The target was mannose-6-phosphate isomerase from Cyanobacteriota.

Target sequence: MTKDHTDTSVQTETPTTTDTSQTRTPPWGQVTVLEEGDRYRINRIVVNPGYHISTQMHYHRSEHWIVVAGTAKVICGGQETVLIPKQSTYVPMNTPHRVENPGVIPLVMIEVQNGEYLGEDDITRFPEEGGYAEKTQK

Starting minibinder sequence: DDDEDFENLTPEELEKAILKFAKKIGAKRVKIIKGEGDAIDFVVMKVKELTKKLMKKFDKFAKKMGKFYKKRGKDLLPLFVEDDNGNNFLILVN

Modelled complex:
Amino acid sequence: MTKDHTDTSVQTETPTTTDTSQTRTPPWGQVTVLEEGDRYRINRIVVNPGYHISTQMHYHRSEHWIVVAGTAKVICGGQETVLIPKQSTYVPMNTPHRVENPGVIPLVMIEVQNGEYLGEDDITRFPEEGGYAEKTQK
Amino acid sequence: DDDEDFENLTPEELEKAILKFAKKIGAKRVKIIKGEGDAIDFVVMKVKELTKKLMKKFDKFAKKMGKFYKKRGKDLLPLFVEDDNGNNFLILVN
């Protein structure tokens, strides 16, 4: 059914007002769950200036990252890419990836996770750093 | 006659405008995420399809909402997102 049109039959669910308890503040920044449903989750991620999220890999999910503000230095599958606002990249399953904020303002991006399993135990972290983040530059 | 003065709305009035827009476009789901002081931080609308007509409507709405945020020293970015499962989202974030 093609549309762009019909607003007449309201199929919207009641909007959910989200309190701040859905926001996590690791040392490198902030993660807020914006929306989740069957086999997807959308997060807003903030990476503080000069911080990074340590290299990770997932067996059962892929990710899309869209930059909202700031600059992202993305290392994915050995390839380095710099992203600015409105640019995005795709992170395949089974692919080591890392994001750094080389700038002097916060990096804000949207992360869309897709997969059959989105559990927190499907995160393989590489032990170069003591957790999610270490300051990568001053 | 869509000459609403968004920059002077209260947060509650802005929320009502968002819900009205979502209903008008037939969004399947609307999620409004509030921050400190009941400020609206983010909006996510799940829609059936990202058509050119819908994207134009959303851009126009986003510009109006942007005036509210710009008066308060903030920028708002509209995003169109299609995920790997064919889900379509309209997102307003800062």
């Amino acid at each position: 059914m093609t549309k762009d049109h019909t607003d007449t039959s309201v199929q919207t669910e009641t909007p959910t007002t989200t309190d701040t308890s859905q926001t996590r503040t690791p040392p490198w920044g902030q993660v807020t769950v914006l929306e989740e449903g069957d086999r997807y989750r959308i997060n807003r991620i903030v990476v503080n200036p000069g911080y990074h999220i340590s290299t990770q890999m997932h067996y059962h999910r892929s990710e899309h990252w869209i930059v909202v503000a700031g600059t992202a230095k993305v290392i994915c599958g050995g390839q380095e890419t710099v992203l600015i606002p409105k640019q995005s990249t795709y992170v395949p399953m089974n692919t080591p990836h890392r994001v750094e904020n080389p700038g002097v303002i916060p990096l804000v991006m949207i992360e869309v996770q897709n997969g059959e399993y989105l559990g927190e135990d499907d995160i393989t972290r590489f032990p170069e750093e003591g957790g999610y983040a270490e300051k990568t530059q001053k | 006659d869509d000459d609403e003065d968004f920059e002077n709305l209260t947060p509650e009035e802005l929320e009502k405008a968002i819900l009205k827009f979502a209903k008008k476009i037939g969004a399947k789901r609307v999620k409004i995420i509030k921050g400190e002081g009941d400020a609206i931080d983010f909006v996510v609308m799940k829609v059936k399809e990202l058509t050119k007509k819908l994207m134009k409507k959303f851009d126009k709405f986003a510009k109006k909402m942007g005036k509210f945020y710009k008066k308060r020293g903030k920028d708002l970015l509209p995003l169109f997102v299609e995920d790997d499962n064919g889900n379509n989202f309209l997102i307003l974030v800062n």

All structures and binding outcomes below were computed, not measured.

## Mutant 1

Introduced into the binder, isoleucine 33 to leucine was a setback for predicted binding. Ile33, on the binder's first strand, had rested against target Leu34, whereas the mutant could not be placed reliably on the target. The two side chains are equal in size, so their branching probably mattered.

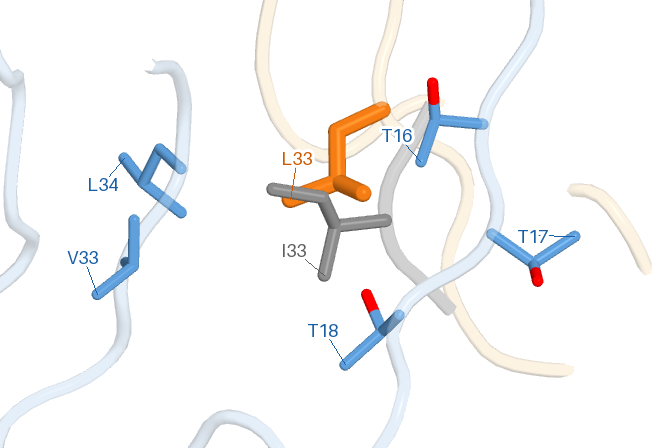
Isoleucine 33 to leucine, with the old side chain gray, the new one orange and target residues, including Val33 and Leu34, blue. Each close-up shows one of several predicted models, with close polar atoms joined by dashes; the discussion ignores those that don't recur across predictions.

## Mutant 2

As a variant of the baseline, still the starting design, glycine 26 to lysine with phenylalanine 89 to tyrosine was predicted to be a far weaker binder. The binder's loop residue Gly26 had made no lasting contact, while Phe89, on its fourth strand, had lain against target Tyr40 and Ile42. No dependable complex emerged. A hydroxyl may have suited that nonpolar patch poorly, or the loop may have needed glycine's flexibility.

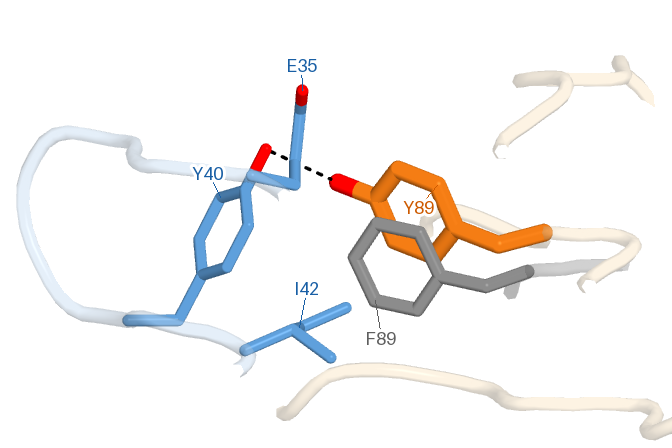
Phenylalanine 89 to tyrosine beside target Glu35, Tyr40 and Ile42.

## Mutant 3

Changing threonine 51 to glutamine and phenylalanine 89 to valine seemed to hurt modelled binding. Thr51, in a binder loop, had no regular partner on the target. Valine was probably too short to replace the ring against target Tyr40 and Ile42, but the mutant's placement was uncertain and neither substitution was tested alone.

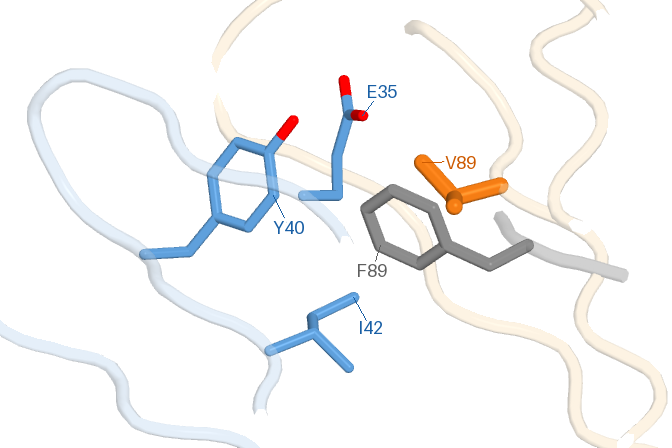
Phenylalanine 89 to valine beside target Glu35, Tyr40 and Ile42.

## Mutant 4

Relative to the baseline, isoleucine 33 to phenylalanine was predicted to bind far worse. Where isoleucine had met target Leu34, a rigid aromatic ring may have been too bulky, though there was no trustworthy complex in which to check this.

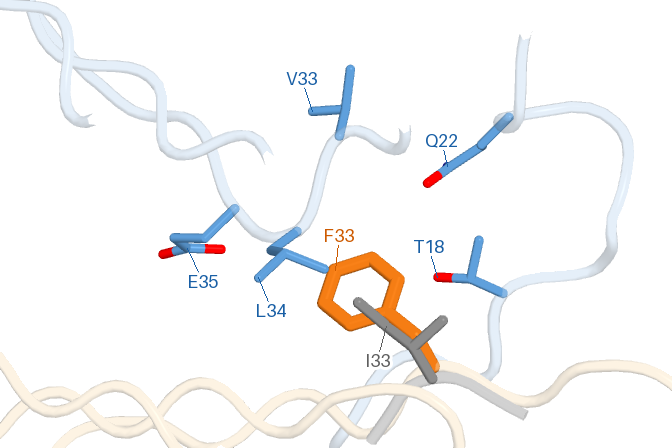
Isoleucine 33 to phenylalanine, laid onto the baseline's pose, near target Val33, Leu34 and Glu35.

## Mutant 5

With phenylalanine 42 to aspartate and phenylalanine 89 to aspartate, the binder was expected to hold the target far less avidly. Phe42, on its second strand, had leaned on target Leu34 and Arg44, and its Phe89 on target Tyr40 and Ile42. The mutant found no clear binding position. Burying carboxylates against nonpolar side chains is costly, which probably outweighed any attraction to target Arg44.

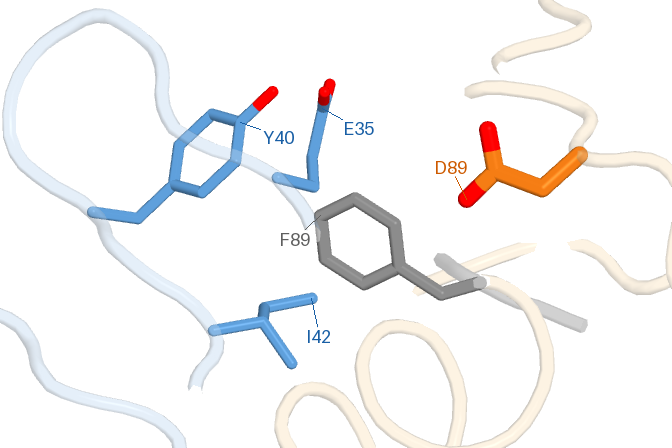
Phenylalanine 89 to aspartate, overlaid on the baseline's pose, near target Glu35, Tyr40 and Ile42.

## Mutant 6

The computed affinity of the mutant combining lysine 24 to leucine with phenylalanine 42 to isoleucine was far lower than the baseline's. Lys24, in the binder's second helix, had not steadily engaged the target. Isoleucine kept position 42 hydrophobic but perhaps lacked the reach to cover target Leu34 and Arg44. The complex was left unresolved, and either substitution could have contributed.

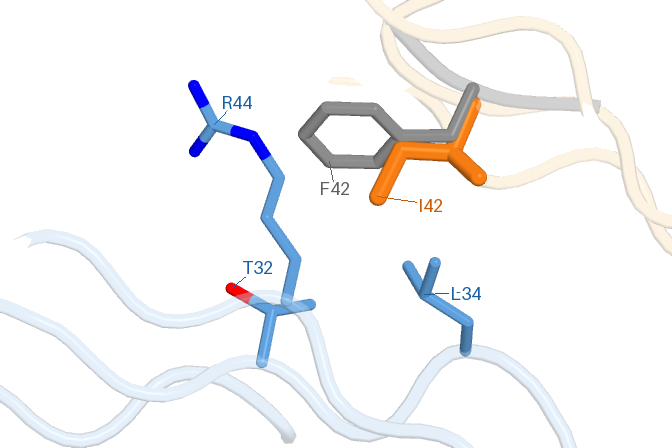
Phenylalanine 42 to isoleucine, laid onto the baseline's pose, near target Thr32, Leu34 and Arg44.

## Mutant 7

Introduced alone, phenylalanine 89 to histidine was a large setback for predicted binding. The contacts with target Tyr40 and Ile42 gave way to an uncertain placement. Histidine is aromatic but smaller and more polar, suggesting that this patch needed a hydrophobic ring.

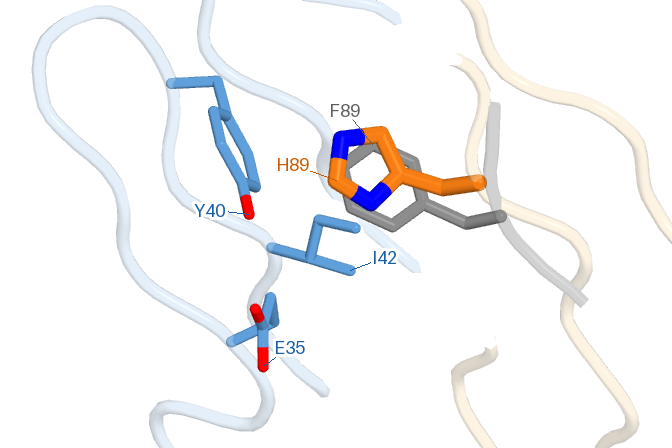
Phenylalanine 89 to histidine beside target Glu35, Tyr40 and Ile42.

## Mutant 8

Alanine 27 to glutamine made a far weaker binder than the baseline in the predictions. Ala27 sat in a binder loop without a persistent target contact, yet the mutant had no convincing fit. The contacts did not explain this; the loop may have had little room for a longer side chain.

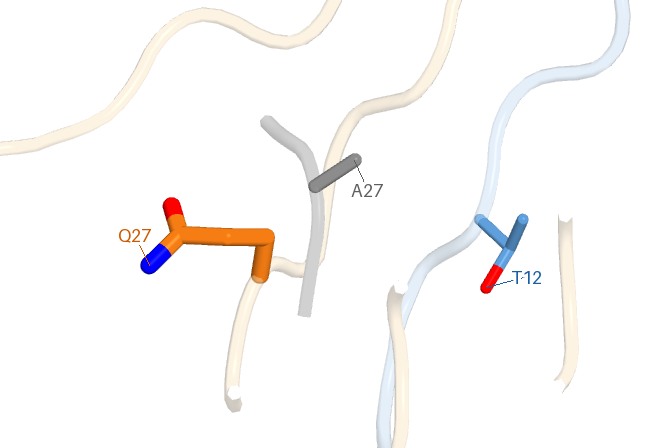
Alanine 27 to glutamine near target Thr12.

## Mutant 9

Changing leucine 19 to tyrosine and glutamate 49 to glutamine seemed to hurt modelled binding badly. Neither Leu19, in the binder's second helix, nor Glu49, in one of its loops, had consistently touched the target. No lost side-chain contact accounted for the poorly defined complex, though tyrosine might have disturbed the binder's own packing.

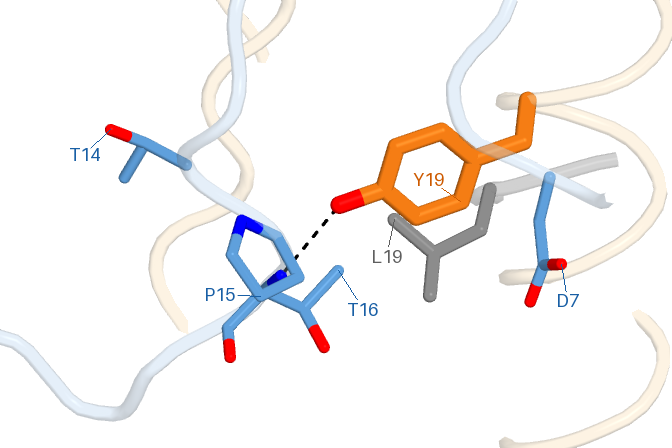
Leucine 19 to tyrosine with target Asp7, Thr14, Pro15 and Thr16.

## Mutant 10

Relative to the baseline, leucine 19 to phenylalanine with isoleucine 33 to phenylalanine was predicted to bind far worse. Of the two binder residues, only Ile33 had held a steady contact, with target Leu34, and the mutant had no reliable placement. Phenylalanine 33 alone had already done similar damage, so the effect at position 19 remained unknown.

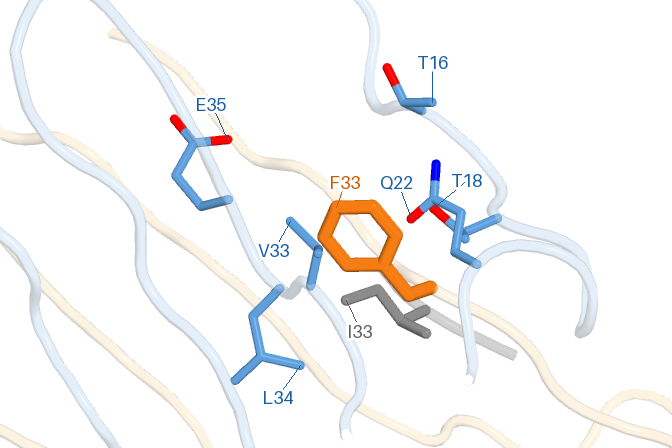
Isoleucine 33 to phenylalanine, overlaid on the baseline's pose, near target Thr18, Gln22 and Leu34.

## Mutant 11

With alanine 27 to histidine and threonine 51 to arginine, the binder was expected to bind far less avidly. Both binder loop positions had lacked stable target contacts, leaving the uncertain complex unexplained. As with glutamine, a larger residue at position 27 may have fitted poorly, although the arginine could also have been responsible.

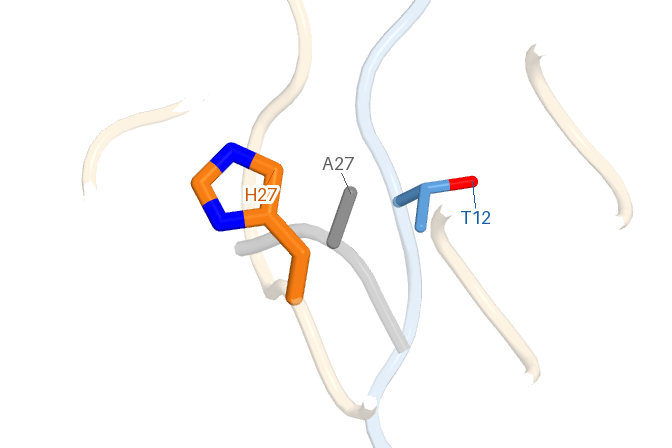
Alanine 27 to histidine near target Thr12.

## Mutant 12

The computed affinity of the isoleucine 32 to methionine mutant was higher than the baseline's. Ile32, on the binder's first strand, had only grazed target Thr16, Thr17 and Thr18. Met32 lay against target Thr18 and formed backbone-to-backbone hydrogen bonds with target Thr17 and Asp19. The binder shifted, its Lys31 gaining packing and a salt bridge with target Asp19, and its Ile33 reaching target Ser21. Flexible, unbranched methionine may have let the backbones approach more closely. This mutant became the baseline.

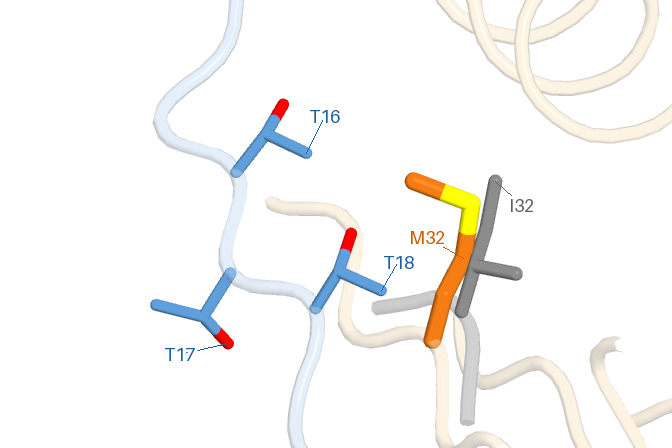
Isoleucine 32 to methionine beside target Thr16, Thr17 and Thr18.

## Mutant 13

Introduced into the new baseline, arginine 29 to isoleucine with aspartate 83 to phenylalanine was a large setback for predicted binding. Arg29, on the binder's first strand, had formed a salt bridge with target Glu35, and Asp83, on its third, a hydrogen bond with target Asn114. Neither hydrophobic replacement could supply those bonds, perhaps explaining why no credible complex emerged.

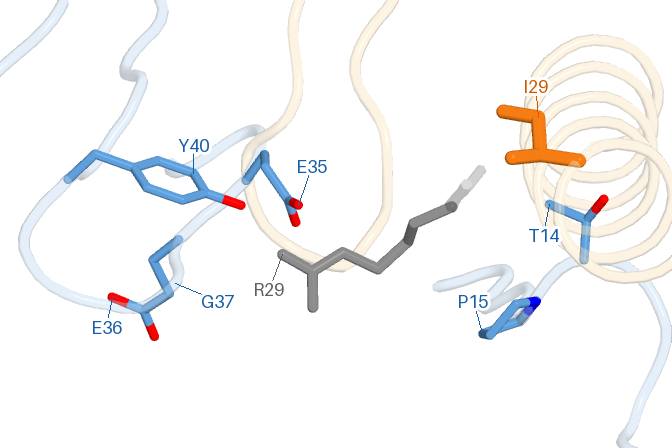
Arginine 29 to isoleucine, laid onto the baseline's pose, near target Glu35, Glu36 and Tyr40.

## Mutant 14

As a variant of the baseline, phenylalanine 42 to valine was predicted to be a far weaker binder. Valine still touched target Leu34 but no longer reached target Arg44. The binder moved, bringing its Val81 against target Val112 while separating its Lys31 from target Asp19 and its Ile33 from target Ser21. The large ring apparently helped set the binder's orientation.

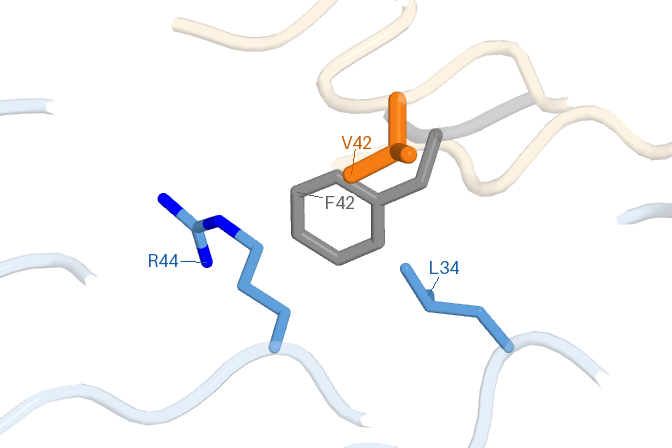
Phenylalanine 42 to valine beside target Leu34 and Arg44.

## Mutant 15

Changing lysine 23 to alanine and lysine 31 to glutamate seemed to hurt modelled binding severely. Lys23, in the binder's second helix, had merely brushed target Thr14. Binder Lys31 had contacted target Thr17, paired with target Asp19 and hydrogen-bonded to the backbone of target Leu34. The mutant could not be positioned with confidence. Repulsion between glutamate and target Asp19 was a plausible cause, though not an isolated one.

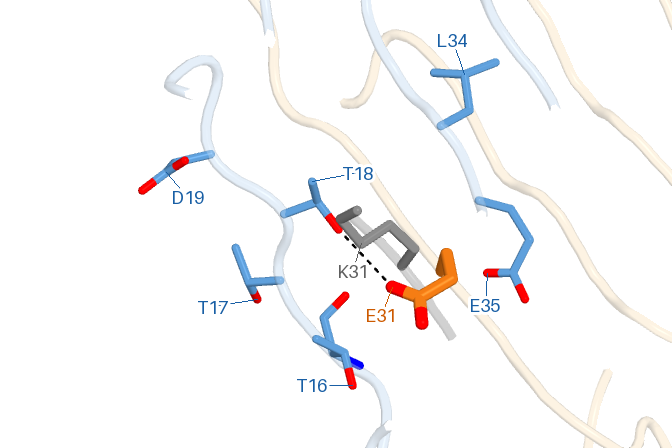
Lysine 31 to glutamate near target Thr17, Asp19, Leu34 and Glu35.

## Mutant 16

Relative to the baseline, lysine 28 to asparagine with aspartate 83 to threonine was predicted to bind better. Position 28, on the binder's first strand, traded faint contacts with target Thr14 and Pro15 for faint ones with target Val10 and Gln11. Binder Thr83 stayed against target Asn114, without aspartate's hydrogen bond.

The binder resettled, its Phe42, Lys46 and Val81 gaining contacts with target Ile110, Tyr40 and His64, respectively. Its Lys31 let go of target Asp19, and its Ile33 of target Ser21. The added packing may have outweighed those losses, but neither substitution could be credited alone. Both joined Met32 in the baseline.

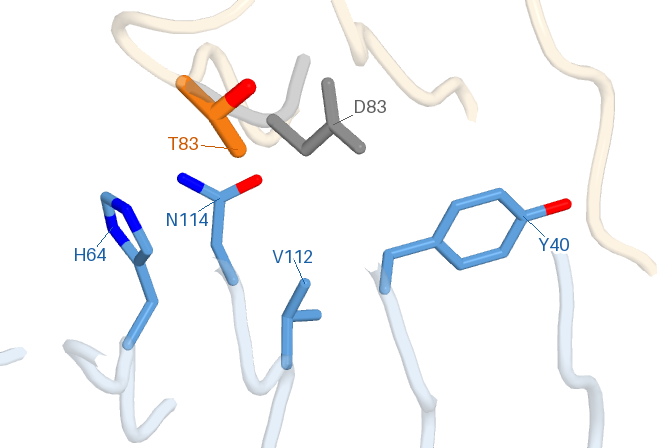
Aspartate 83 to threonine near target Tyr40, His64, Val112 and Asn114.

## Mutant 17

With isoleucine 33 to phenylalanine on this baseline, the binder was expected to bind less avidly. The ring kept the contact with target Leu34 and added target Pro15, but binder Lys31 lost its hydrogen bond to the backbone of target Leu34. The extra bulk may have displaced that neighbor, consistent with phenylalanine's earlier poor showing here.

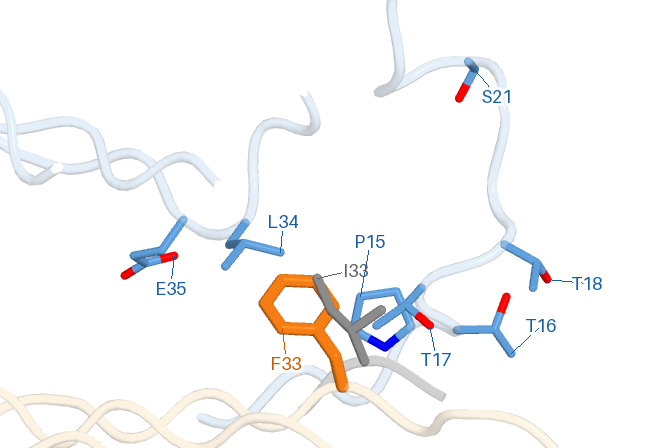
Isoleucine 33 to phenylalanine near target Pro15, Leu34 and Glu35.

## Mutant 18

The computed affinity of the valine 81 to isoleucine mutant was lower than the baseline's. On the binder's third strand, Ile81 retained valine's contacts with target His64 and Val112 and added target Ile66, while binder Val44 reached target Ile42. However, binder Val30 parted from target Thr12, binder Asn87 from target Tyr40, and binder Asp84 lost its hydrogen bond to target Asn114. One extra carbon may have enlarged the central contact at the expense of the edges.

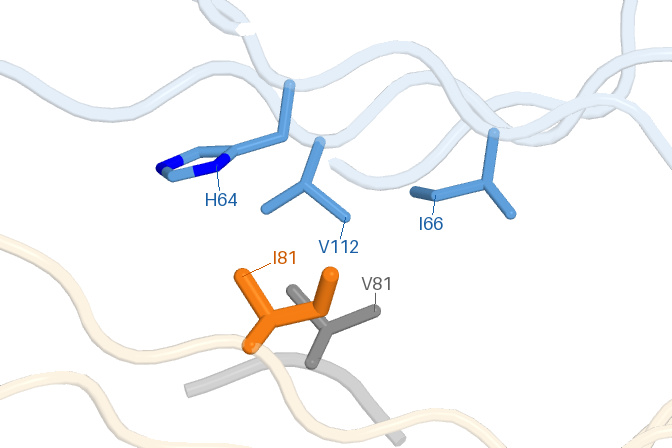
Valine 81 to isoleucine beside target His64, Ile66 and Val112.

## The resulting design

The best design overall was mutant 16, carrying lysine 28 to asparagine, isoleucine 32 to methionine and aspartate 83 to threonine. It was predicted to bind far better than the starting design, with a confidently modelled interface.

Final sequence: DDDEDFENLTPEELEKAILKFAKKIGANRVKMIKGEGDAIDFVVMKVKELTKKLMKKFDKFAKKMGKFYKKRGKDLLPLFVETDNGNNFLILVN

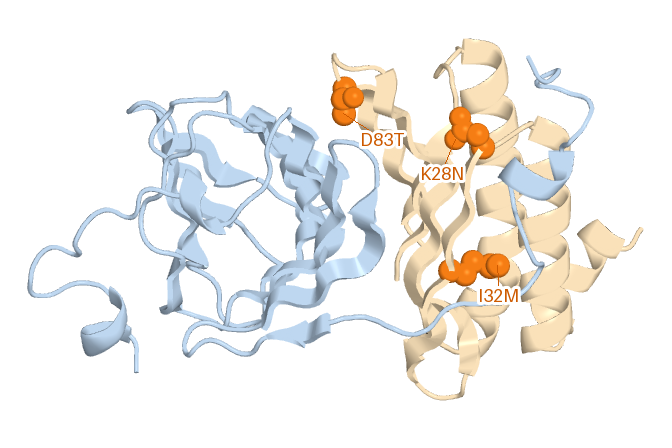
The whole final complex, with the target pale blue, the binder pale orange and side chains that differ from the start as orange spheres.

## What the predictions favored

The predictions favored a hydrophobic sheet laid against the target's strands. Phenylalanine suited binder position 42, over target Leu34, Ile42 and Ile110, and position 89, over target Tyr40, Ile42 and Val112. Every mutant that replaced either ring fared worse. Aliphatic side chains surrounded them: binder Ile33 on target Leu34, binder Val81 on target His64 and Val112, and binder Leu77, Leu79 and Val93 across target Ile66, Val68 and Ile110.

Polar residues completed the modelled interface. Binder Arg29 and Lys31 offered positive charges to target Glu35, binder Asp41 paired with target Arg44, and binder Asp84 and Asn85 hydrogen-bonded to target Asn114. Methionine was preferred to isoleucine at binder position 32, although it was not among the final design's main contacts, and binder Asn28 and Thr83 were supported only as a pair.

The predictions argued against smaller or more polar residues at binder positions 42 and 89, leucine or phenylalanine at 33, isoleucine at 81 and larger residues at 27. Removing the positive charge at 29 or 31 also looked unfavorable, though only double mutants tested it. Extra contact from a larger side chain did not raise predicted affinity at 33 or 81, where it came with the loss of a hydrogen bond elsewhere.